# An antibody Fv against barstar

The target is barstar from Zymobacter palmae, an inhibitor of the ribonuclease barnase. Its site is mostly helical, with adjoining loops, and mixes charged and aromatic side chains.

Target sequence: MSIAIIEGKAIEKEKDVYVQVASQIDFGVGYGYNYHAFLDRLGYDLERPIHIVWKDHAVSKDVLGRDFDRLVDLMEQIKRDDERFCPEGERFTFSLE

Starting Fv: VH: EVQLVESGGGLVQPGGSLRLSCAASGYTYSTLVIHWVRQAPGKGLEWIGGIFHRAGATIFSPKFKGRFTISADTSKNTAYLQMNSLRAEDTAVYYCARFAPLGFFPYWGQGTLVTVSS VL: DIQMTQSPSSLSASVGDRVTITCRASSSISSSLLHWYQQKPGKAPKLLIYSYSYLESGVPSRFSGSRSGTDFTLTISSLQPEDFATYYCQQSQDLTTFGQGTKVEIK

Predicted complex (target, then binder):
């Protein structure tokens, strides 16, 4: 199980999310620390199971605005796709706290 | 610098078969998730199908299932579209494109022309 | 399955005009799952807007996307000569379908 905790109070820009998660889960060589790279790693490349906890997410939402919503929508879609095709215990999941 | 290059297009007779290749480069630590889209001369874009999910699931437009199959060789970083029982209406430019997890296509090849003619 | 109907099928406009292209979904779709492409003659399609309103890198700010109900709109605020192209919407909620395209011609 790979687990990453996003410290929402420490998020000042979108890149901070990519940096925090990649410091806790090995995203491999050539990771570009941007939305499309994050999307590919979480959606396709990384072995399951994976769990992300976004602590104090409301603070992050205030700072990031609609970029926060885009990241949550991405994670929600990956979670739903994994629910369709992967057994329990081999999925991407996340929580907002 | 993600690049996709289609090959294998050409002239084929009705009822014939053709295999298209899509060679991908510029991916680092990336699962090969390629979809195929075609465009008949003067017409719109038509989605064929592709690898949908990291678990290897493939999906097709209902129009194409049964005649077309999709595969990949990850050791060559190449996706394939096998087309069988070709008809004149299959004449089109065939594109491969990277399918992002939210289902948009950020990278496209330049296309390869397939002409089905007697 | 979800059909995407674009309007108009074609239009002719002058440089500087505001251009609006509409894509209507046959049933409700998530905003995150509606995308726009530009295609110039003889070229592959190019991603313009993803998740209805986010501009792809390198896309000029005169392009924008919006939504009202099942209607999604692509707007070019001030048409430029290089904007002569065909524009397609695409949904990714249930399989993949493209709209039929809107050809924009510059006078």
């Amino acid at each position: 199980m790979s687990i990453a905790i996003i410290e929402g109070k420490a998020i000042e820009k979108e890149k901070d999310v990519y940096v925090q998660v990649a410091s806790q889960i090995d995203f491999g060589v050539g990771y570009g620390y941007n939305y499309h790279a994050f999307l590919d790693r979480l959606g396709y490349d990384l072995e399951r199971p994976i769990h992300i906890v976004w602590k104090d997410h409301a603070v992050s939402k205030d700072v990031l605005g609609r970029d926060f919503d885009r990241l949550v929508d991405l994670m929600e879609q990956i979670k739903r796709d994994d629910e369709r095709f992967c057994p329990e215990g081999e999925r991407f999941t996340f929580s907002l706290e | 610098e993600v690049q996709l290059v289609e090959s294998g297009g050409g002239l084929v007779q009705p009822g014939g078969s053709l295999r298209l290749s899509c060679a991908a480069s510029g991916y680092t630590y990336s699962t090969l998730v390629i979809h195929w889209v075609r465009q008949a001369p003067g017409k719109g874009l038509e989605w064929i199908g592709g690898i949908f999910h990291r678990a290897g699931a493939t999906i097709f437009s209902p129009k194409f299932k049964g005649r077309f199959t999709i595969s990949a060789d990850t050791s060559k970083n190449t996706a394939y579209l096998q087309m069988n029982s070709l008809r004149a209406e299959d004449t089109a430019v065939y594109y491969c494109a990277r399918f992002a997890p939210l289902g948009f296509f950020p990278y496209w090849g330049q296309g390869t022309l397939v002409t089905v003619s007697s | 399955d979800i059909q995407m109907t674009q309007s108009p099928s074609s239009l002719s406009a002058s440089v500087g005009d505001r251009v609006t292209i509409t894509c209507r979904a046959s049933s409700s779709i998530s905003s995150s799952l509606l995308h726009w492409y530009q295609q110039k003659p003889g070229k592959a399609p190019k991603l313009l807007i993803y998740s209805y309103s986010y501009l792809e890198s390198g896309v000029p700010s005169r392009f924008s996307g919006s939504r009202s109900g099942t209607d999604f709109t692509l707007t070019i605020s001030s048409l430029q000569p290089e904007d002569f192209a065909t524009y397609y919407c695409q949904q990714s909620q249930d399989l993949t379908t493209f709209g039929q395209g809107t050809k924009v011609e510059i006078k």

All structures and changes in binding here are computed, not measured. Numbering runs sequentially along each chain. Binder residues carry VH or VL, and unprefixed residues belong to the target. Each variant is built on, and compared with, the running best, initially the starting Fv.

## CDR-H3 and the light-chain loops

The variant with VH p.Arg98Leu and VH p.Pro101Ile is predicted to bind far less tightly. Originally, VH Arg98 forms a salt bridge with Asp40 and rests against Tyr44, while VH Pro101 fits against Leu39, Gly43 and Tyr44. Leucine removes the charge and isoleucine the ring's backbone constraint. Either could matter, but no reliable pose emerges.

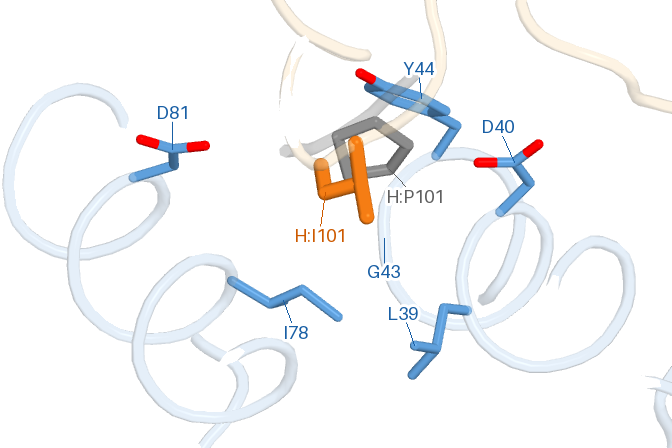
VH p.Pro101Ile near Leu39, Gly43 and Tyr44, with the old side chain gray, the new orange and target residues blue. Each close-up shows one of several predicted models, with close polar atoms joined by dashes; the text counts only contacts that most of the models share.

Combining VL p.Ser32Asn with VL p.Tyr54Ala probably weakens binding greatly, according to the model. VL Ser32 lies against Asp73, and VL Tyr54 covers Arg66 and Arg70 while hydrogen-bonding to the Arg66 backbone. Alanine can do neither of the tyrosine's jobs, a plausible cost, though the new pose is uncertain.

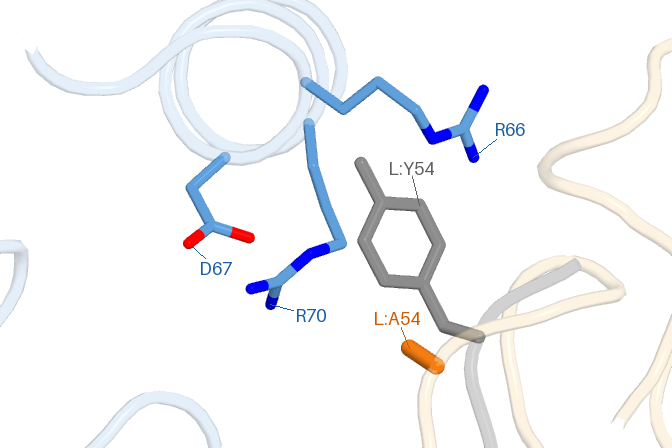
VL p.Tyr54Ala beside Arg66, Asp67 and Arg70.

## CDR-H2 and the flanking loops

For binding, VH p.His53Ala, VH p.Arg54Lys and VL p.Tyr54Lys together are predicted to be strongly detrimental. VH His53 hydrogen-bonds to Asp82, and VH Arg54 to the backbone of Tyr44 and Leu46. Alanine has no polar side chain, and lysine lacks both arginine's spread of donors and tyrosine's ring. Without a dependable pose, these remain candidate explanations.

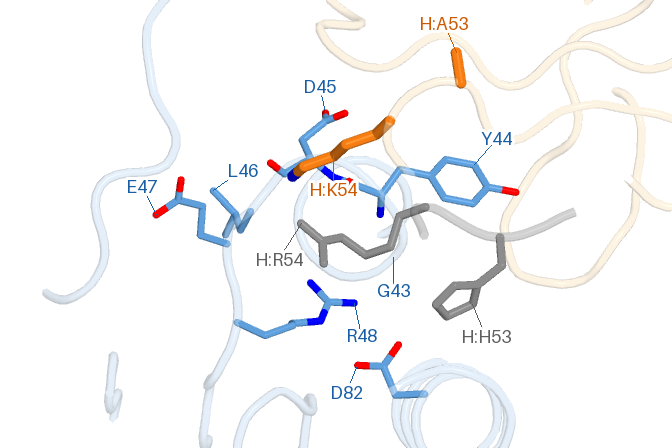
VH p.Arg54Lys and VH p.His53Ala, laid onto the earlier pose, near Tyr44, Leu46, Arg48 and Asp82.

The variant carrying VH p.Ala55Phe and VL p.Ser32Tyr is expected to bind much less tightly. VH Ala55 only grazes Phe85, and VL Ser32 sits against Asp73. Aromatic rings may crowd these small positions, but the model cannot place the variant with confidence.

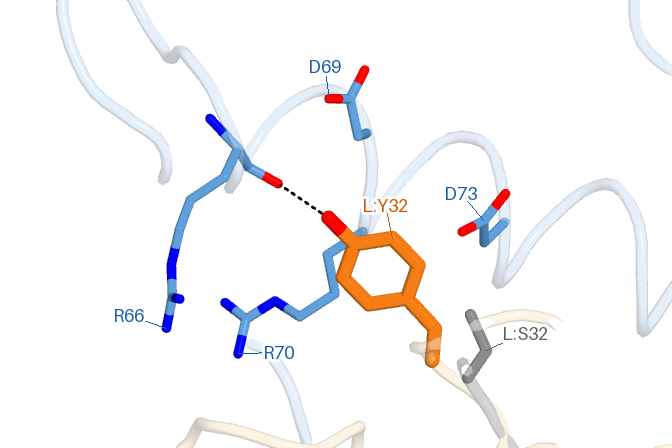
VL p.Ser32Tyr near Arg66, Arg70 and Asp73.

With VH p.Leu32Phe, VH p.Val33Leu and VH p.Phe52Tyr, predicted binding is far weaker. VH Tyr52 adds hydrogen bonds to Gln77 and Asp81, VH Leu33 still meets Tyr44, and VH position 32 remains without steady contact. However, hydrogen bonds from VH Thr31 to Asp45 and from the VH Ala100 backbone to Tyr44 disappear. Extra bulk in CDR-H1 may displace these neighbours.

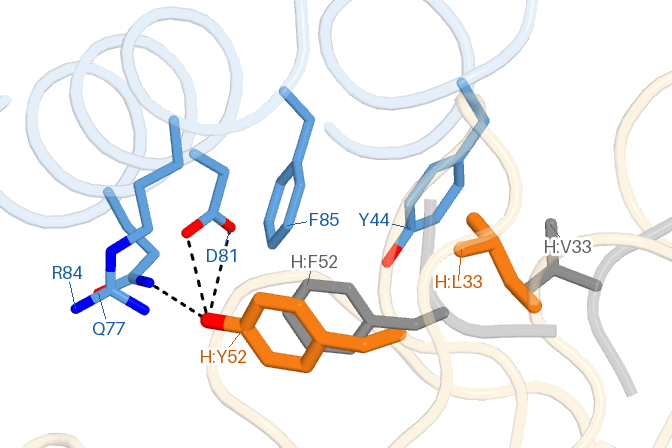
VH p.Phe52Tyr and VH p.Val33Leu among Tyr44, Gln77, Asp81 and Phe85.

## CDR-H1 and CDR-L2

In modelled binding, the pair VH p.Thr28Pro and VH p.Tyr29Phe is detrimental. VH position 28 barely reaches the target either way. The ring at VH position 29, now without its hydroxyl, leaves Arg41 and Asp45 for Asp40. That shift, or proline's restriction of the loop, may be responsible.

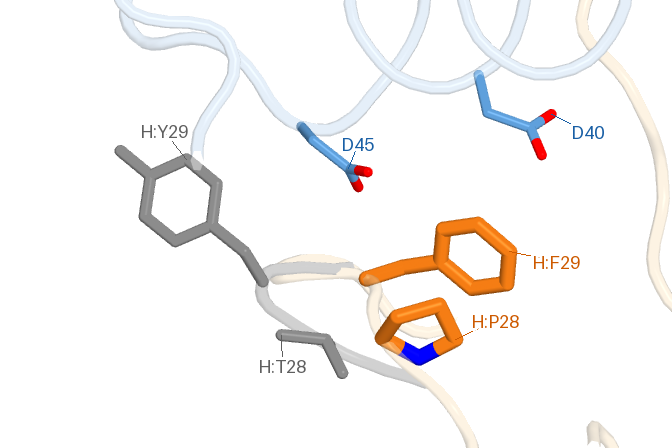
VH p.Tyr29Phe and VH p.Thr28Pro near Asp40 and Asp45, with the old binder laid onto the new pose.

The VL p.Ser53Gly, VL p.Tyr54Lys variant is predicted to bind less tightly. VL Lys54 gains salt bridges to Glu14 and Asp67, but both mutated positions lose their hydrogen bonds to Arg66, and VL Tyr50 loses its bond to Arg70. The new charge pairs apparently cannot repay a disturbed hold on these arginines.

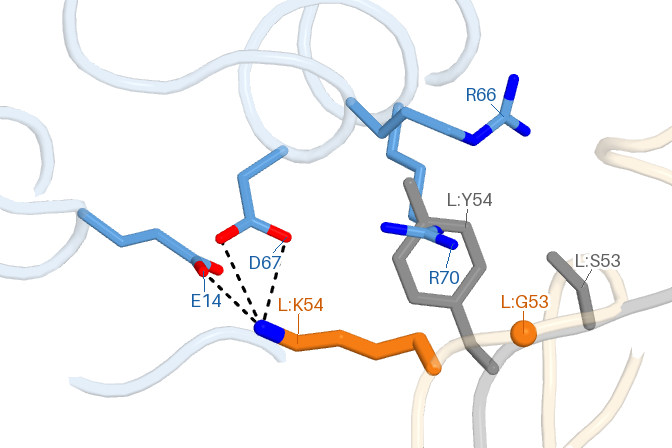
VL p.Tyr54Lys and VL p.Ser53Gly with Glu14, Arg66, Asp67 and Arg70.

## The heavy-chain loops and their light-chain partners

Together, VH p.Arg54Tyr and VH p.Phe104Pro probably bind far less strongly, by prediction, and give no trustworthy pose. Tyrosine would relieve the like-charge approach of VH Arg54 to Arg48, but cannot reproduce its array of hydrogen-bond donors. Proline removes the aromatic ring lying against His36 and Leu39. Either loss could contribute.

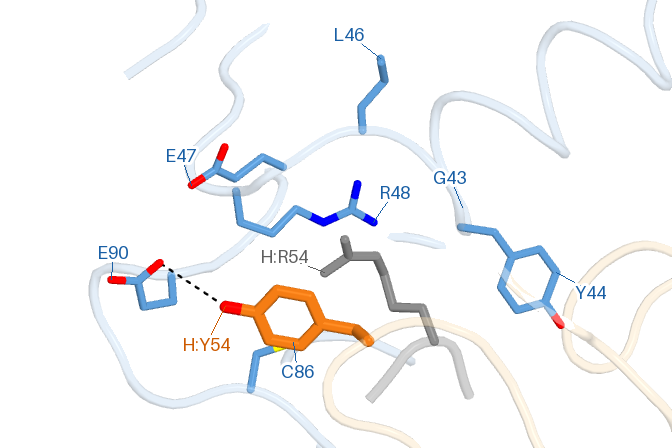
VH p.Arg54Tyr near Tyr44, Leu46 and Arg48.

As far as predicted binding goes, VH p.Ser30Thr, VH p.Thr31Ile and VH p.Phe52His are jointly detrimental. VH His52 keeps the packing on Asp81 and Phe85 and adds a hydrogen bond to Asp81. VH positions 30 and 31, previously bonded to Asp45, lose all steady contact. Isoleucine lacks threonine's hydroxyl, which may help explain the release.

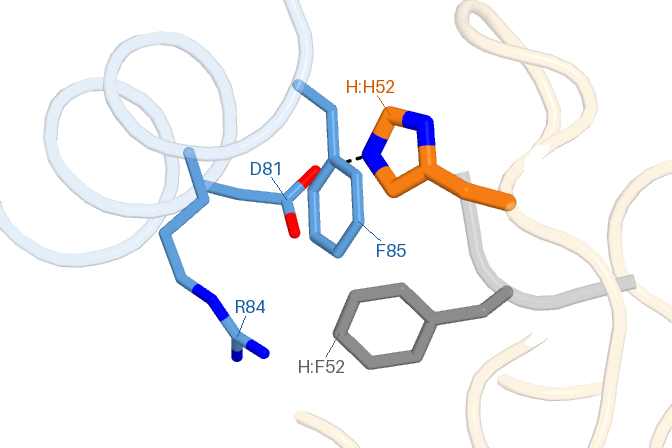
VH p.Phe52His beside Asp81, Arg84 and Phe85.

The variant with VH p.Phe52Tyr and VL p.Ser30Asn is predicted to bind more tightly and becomes the running best. VH Tyr52 stays against Phe85 and trades packing on Asp81 for a hydrogen bond to Asp82, while VH Ile59 replaces VH His53 against Phe85. VL Asn30 merely brushes Asp73. The tyrosine is the likelier contributor, which suggests that its earlier setback came from the accompanying CDR-H1 mutations.

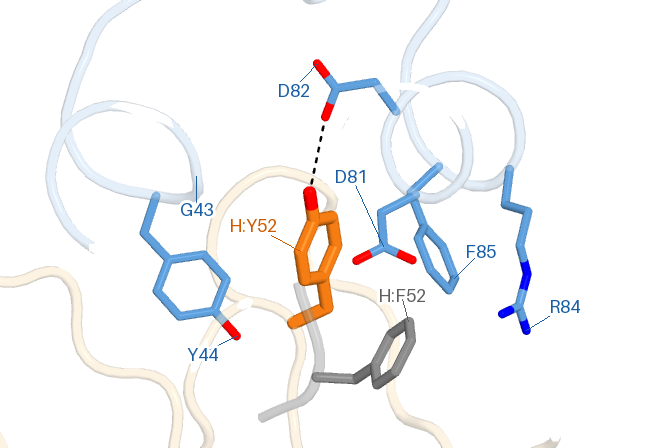
VH p.Phe52Tyr near Asp81, Asp82 and Phe85.

Adding VH p.Ala55Asn and VL p.Ser53Asp probably strengthens binding, the model indicates, and both are carried forward. VH Asn55 turns a glancing contact with Phe85 into a hydrogen bond to its backbone. VL Asp53 replaces serine's hydrogen bond to Arg66 with a salt bridge. Each supplies a complementary polar partner, though their shares cannot be separated.

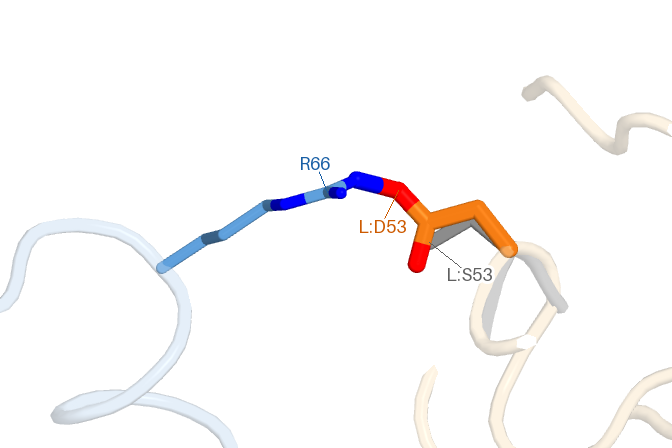
VL p.Ser53Asp beside Arg66.

## CDR-H3 and the helix bearing Gln77

For computed binding, VH p.Pro101Leu with VL p.Leu33Thr is severely detrimental, and the pose becomes uncertain. In the running best, VH Pro101 nestles among Leu39, Gly43, Tyr44 and Ile78, and VL Leu33 rests on Gln77. Both larger aliphatic replacements for this proline accompany large setbacks, suggesting that its compact shape matters, although neither is tested alone.

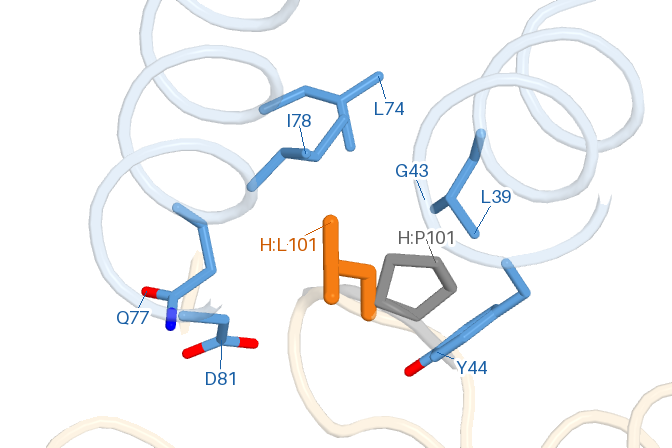
VH p.Pro101Leu among Leu39, Gly43, Tyr44 and Ile78.

The variant with VH p.Tyr29Leu, VH p.Tyr52Arg and VH p.Arg98Phe is expected to bind far less tightly. VH Leu29 keeps packing on Arg41 but loses the backbone hydrogen bond to it. VH Arg52 exchanges the Asp82 bond for a salt bridge to Asp81, at the price of approaching positively charged Arg84. VH Phe98 touches Asp40 but cannot pair with its charge. Repulsion and the lost bridge may both count.

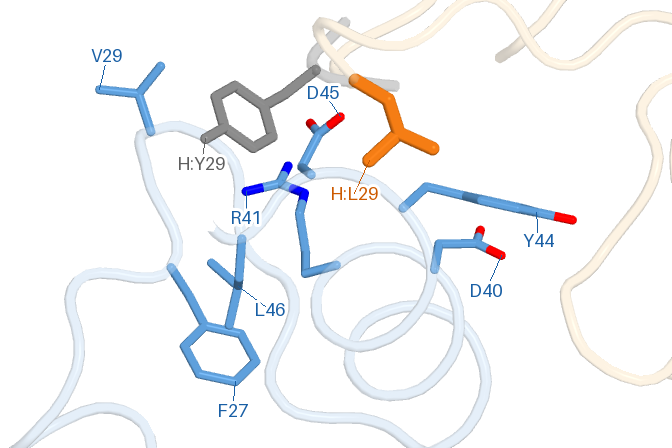
VH p.Tyr29Leu near Asp40, Arg41 and Asp45.

## CDR-L3 and the other loops

With VH p.Leu32Arg and VL p.Gln93Tyr, modelled binding is much weaker. Neither original residue has steady target contact, and afterwards only VL Tyr93 grazes Arg80. Meanwhile VH Tyr29 loses Arg41, and VH Thr31 stops packing on Tyr44. As in the earlier variant altering VH Leu32, its neighbours suffer, so it may support CDR-H1 indirectly.

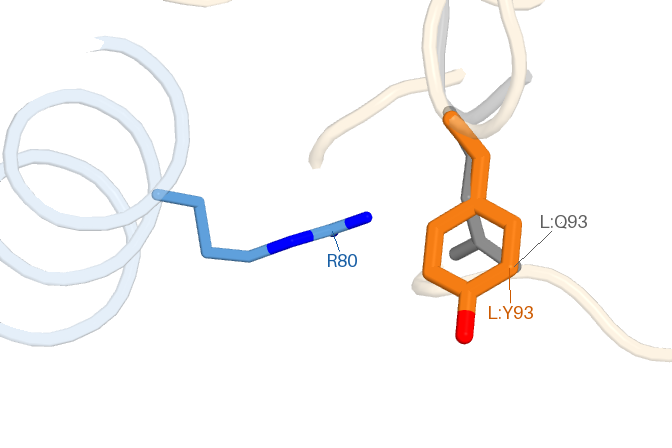
VL p.Gln93Tyr beside Arg80.

For predicted binding, the combination of VH p.Phe99Arg, VL p.Leu33Pro and VL p.Gln93Tyr is beneficial, and all three are kept. VH Arg99 retains the backbone hydrogen bond to Tyr44, adds a side-chain one and forms a salt bridge with Asp81, chemistry unavailable to phenylalanine. VL Tyr93 now packs on Arg80, while VL Pro33 largely withdraws from Gln77. The arginine is a plausible driver, and the result suggests that VH Arg32 was the preceding variant's liability.

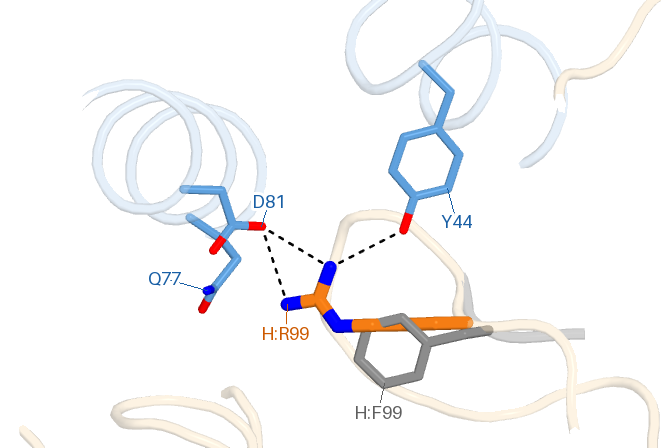
VH p.Phe99Arg with Tyr44, Gln77 and Asp81.

The VL p.Asp53Glu, VL p.Leu95Tyr variant is predicted to bind less tightly than the running best. VL Glu53 preserves the Arg66 salt bridge, and VL position 95 hardly meets Arg84 either way. Yet VL Ser51 and VL Tyr52 lose their hydrogen bonds to Arg66. Glutamate's extra length may hold that arginine away from them.

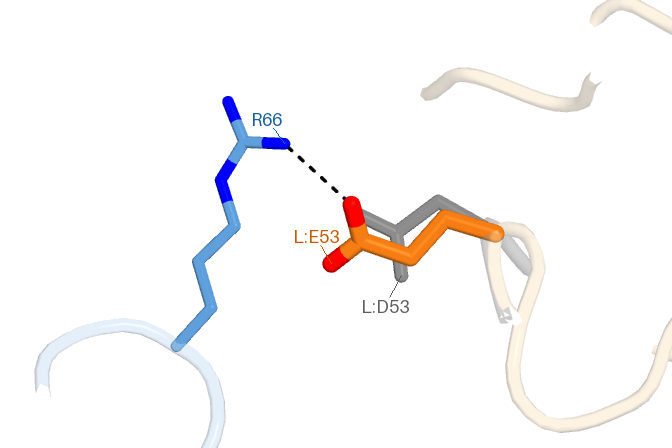
VL p.Asp53Glu beside Arg66.

## The whole interface

The best design carries VH p.Phe52Tyr, VH p.Ala55Asn and VH p.Phe99Arg, with VL p.Ser30Asn, VL p.Leu33Pro, VL p.Ser53Asp and VL p.Gln93Tyr. It is predicted to bind far better than the starting Fv, with a confidently modelled interface.

Final Fv: VH: EVQLVESGGGLVQPGGSLRLSCAASGYTYSTLVIHWVRQAPGKGLEWIGGIYHRNGATIFSPKFKGRFTISADTSKNTAYLQMNSLRAEDTAVYYCARRAPLGFFPYWGQGTLVTVSS VL: DIQMTQSPSSLSASVGDRVTITCRASSSINSSPLHWYQQKPGKAPKLLIYSYDYLESGVPSRFSGSRSGTDFTLTISSLQPEDFATYYCQQSYDLTTFGQGTKVEIK

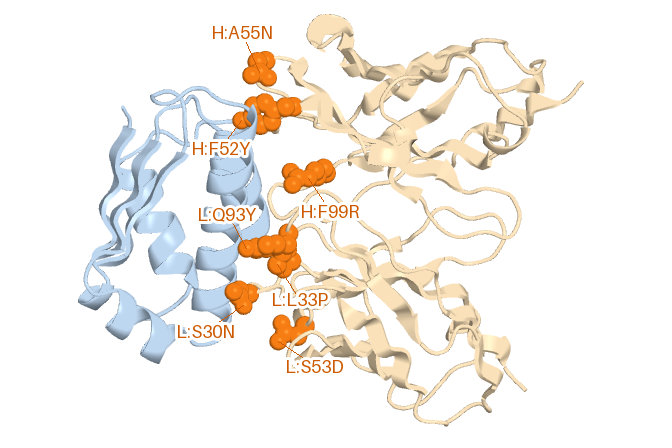
The final complex, with the target pale blue, the binder pale orange and side chains that differ from the start as orange spheres.

Because mutations come in groups, individual preferences are inferences. Around Tyr44, the predictions favor compact VH Pro101, arginines at VH positions 98 and 99 to pair with Asp40 and Asp81, a hydroxyl at VH Thr31 for Asp45, and VH Arg54 to bond with the target's backbone. VH Tyr29, supported by an unchanged VH Leu32, covers Arg41.

Near Asp82 and Phe85, they favor a hydroxyl-bearing ring at VH position 52 and a small polar amide at VH position 55. Around Arg66 and Arg70, they favor the short acid VL Asp53 beside aromatic VL Tyr54.

They argue against added bulk at VH positions 32 and 101 or VL position 32, positive charge at VH position 52 near Arg84, and new contacts gained at the expense of an existing hydrogen-bond network.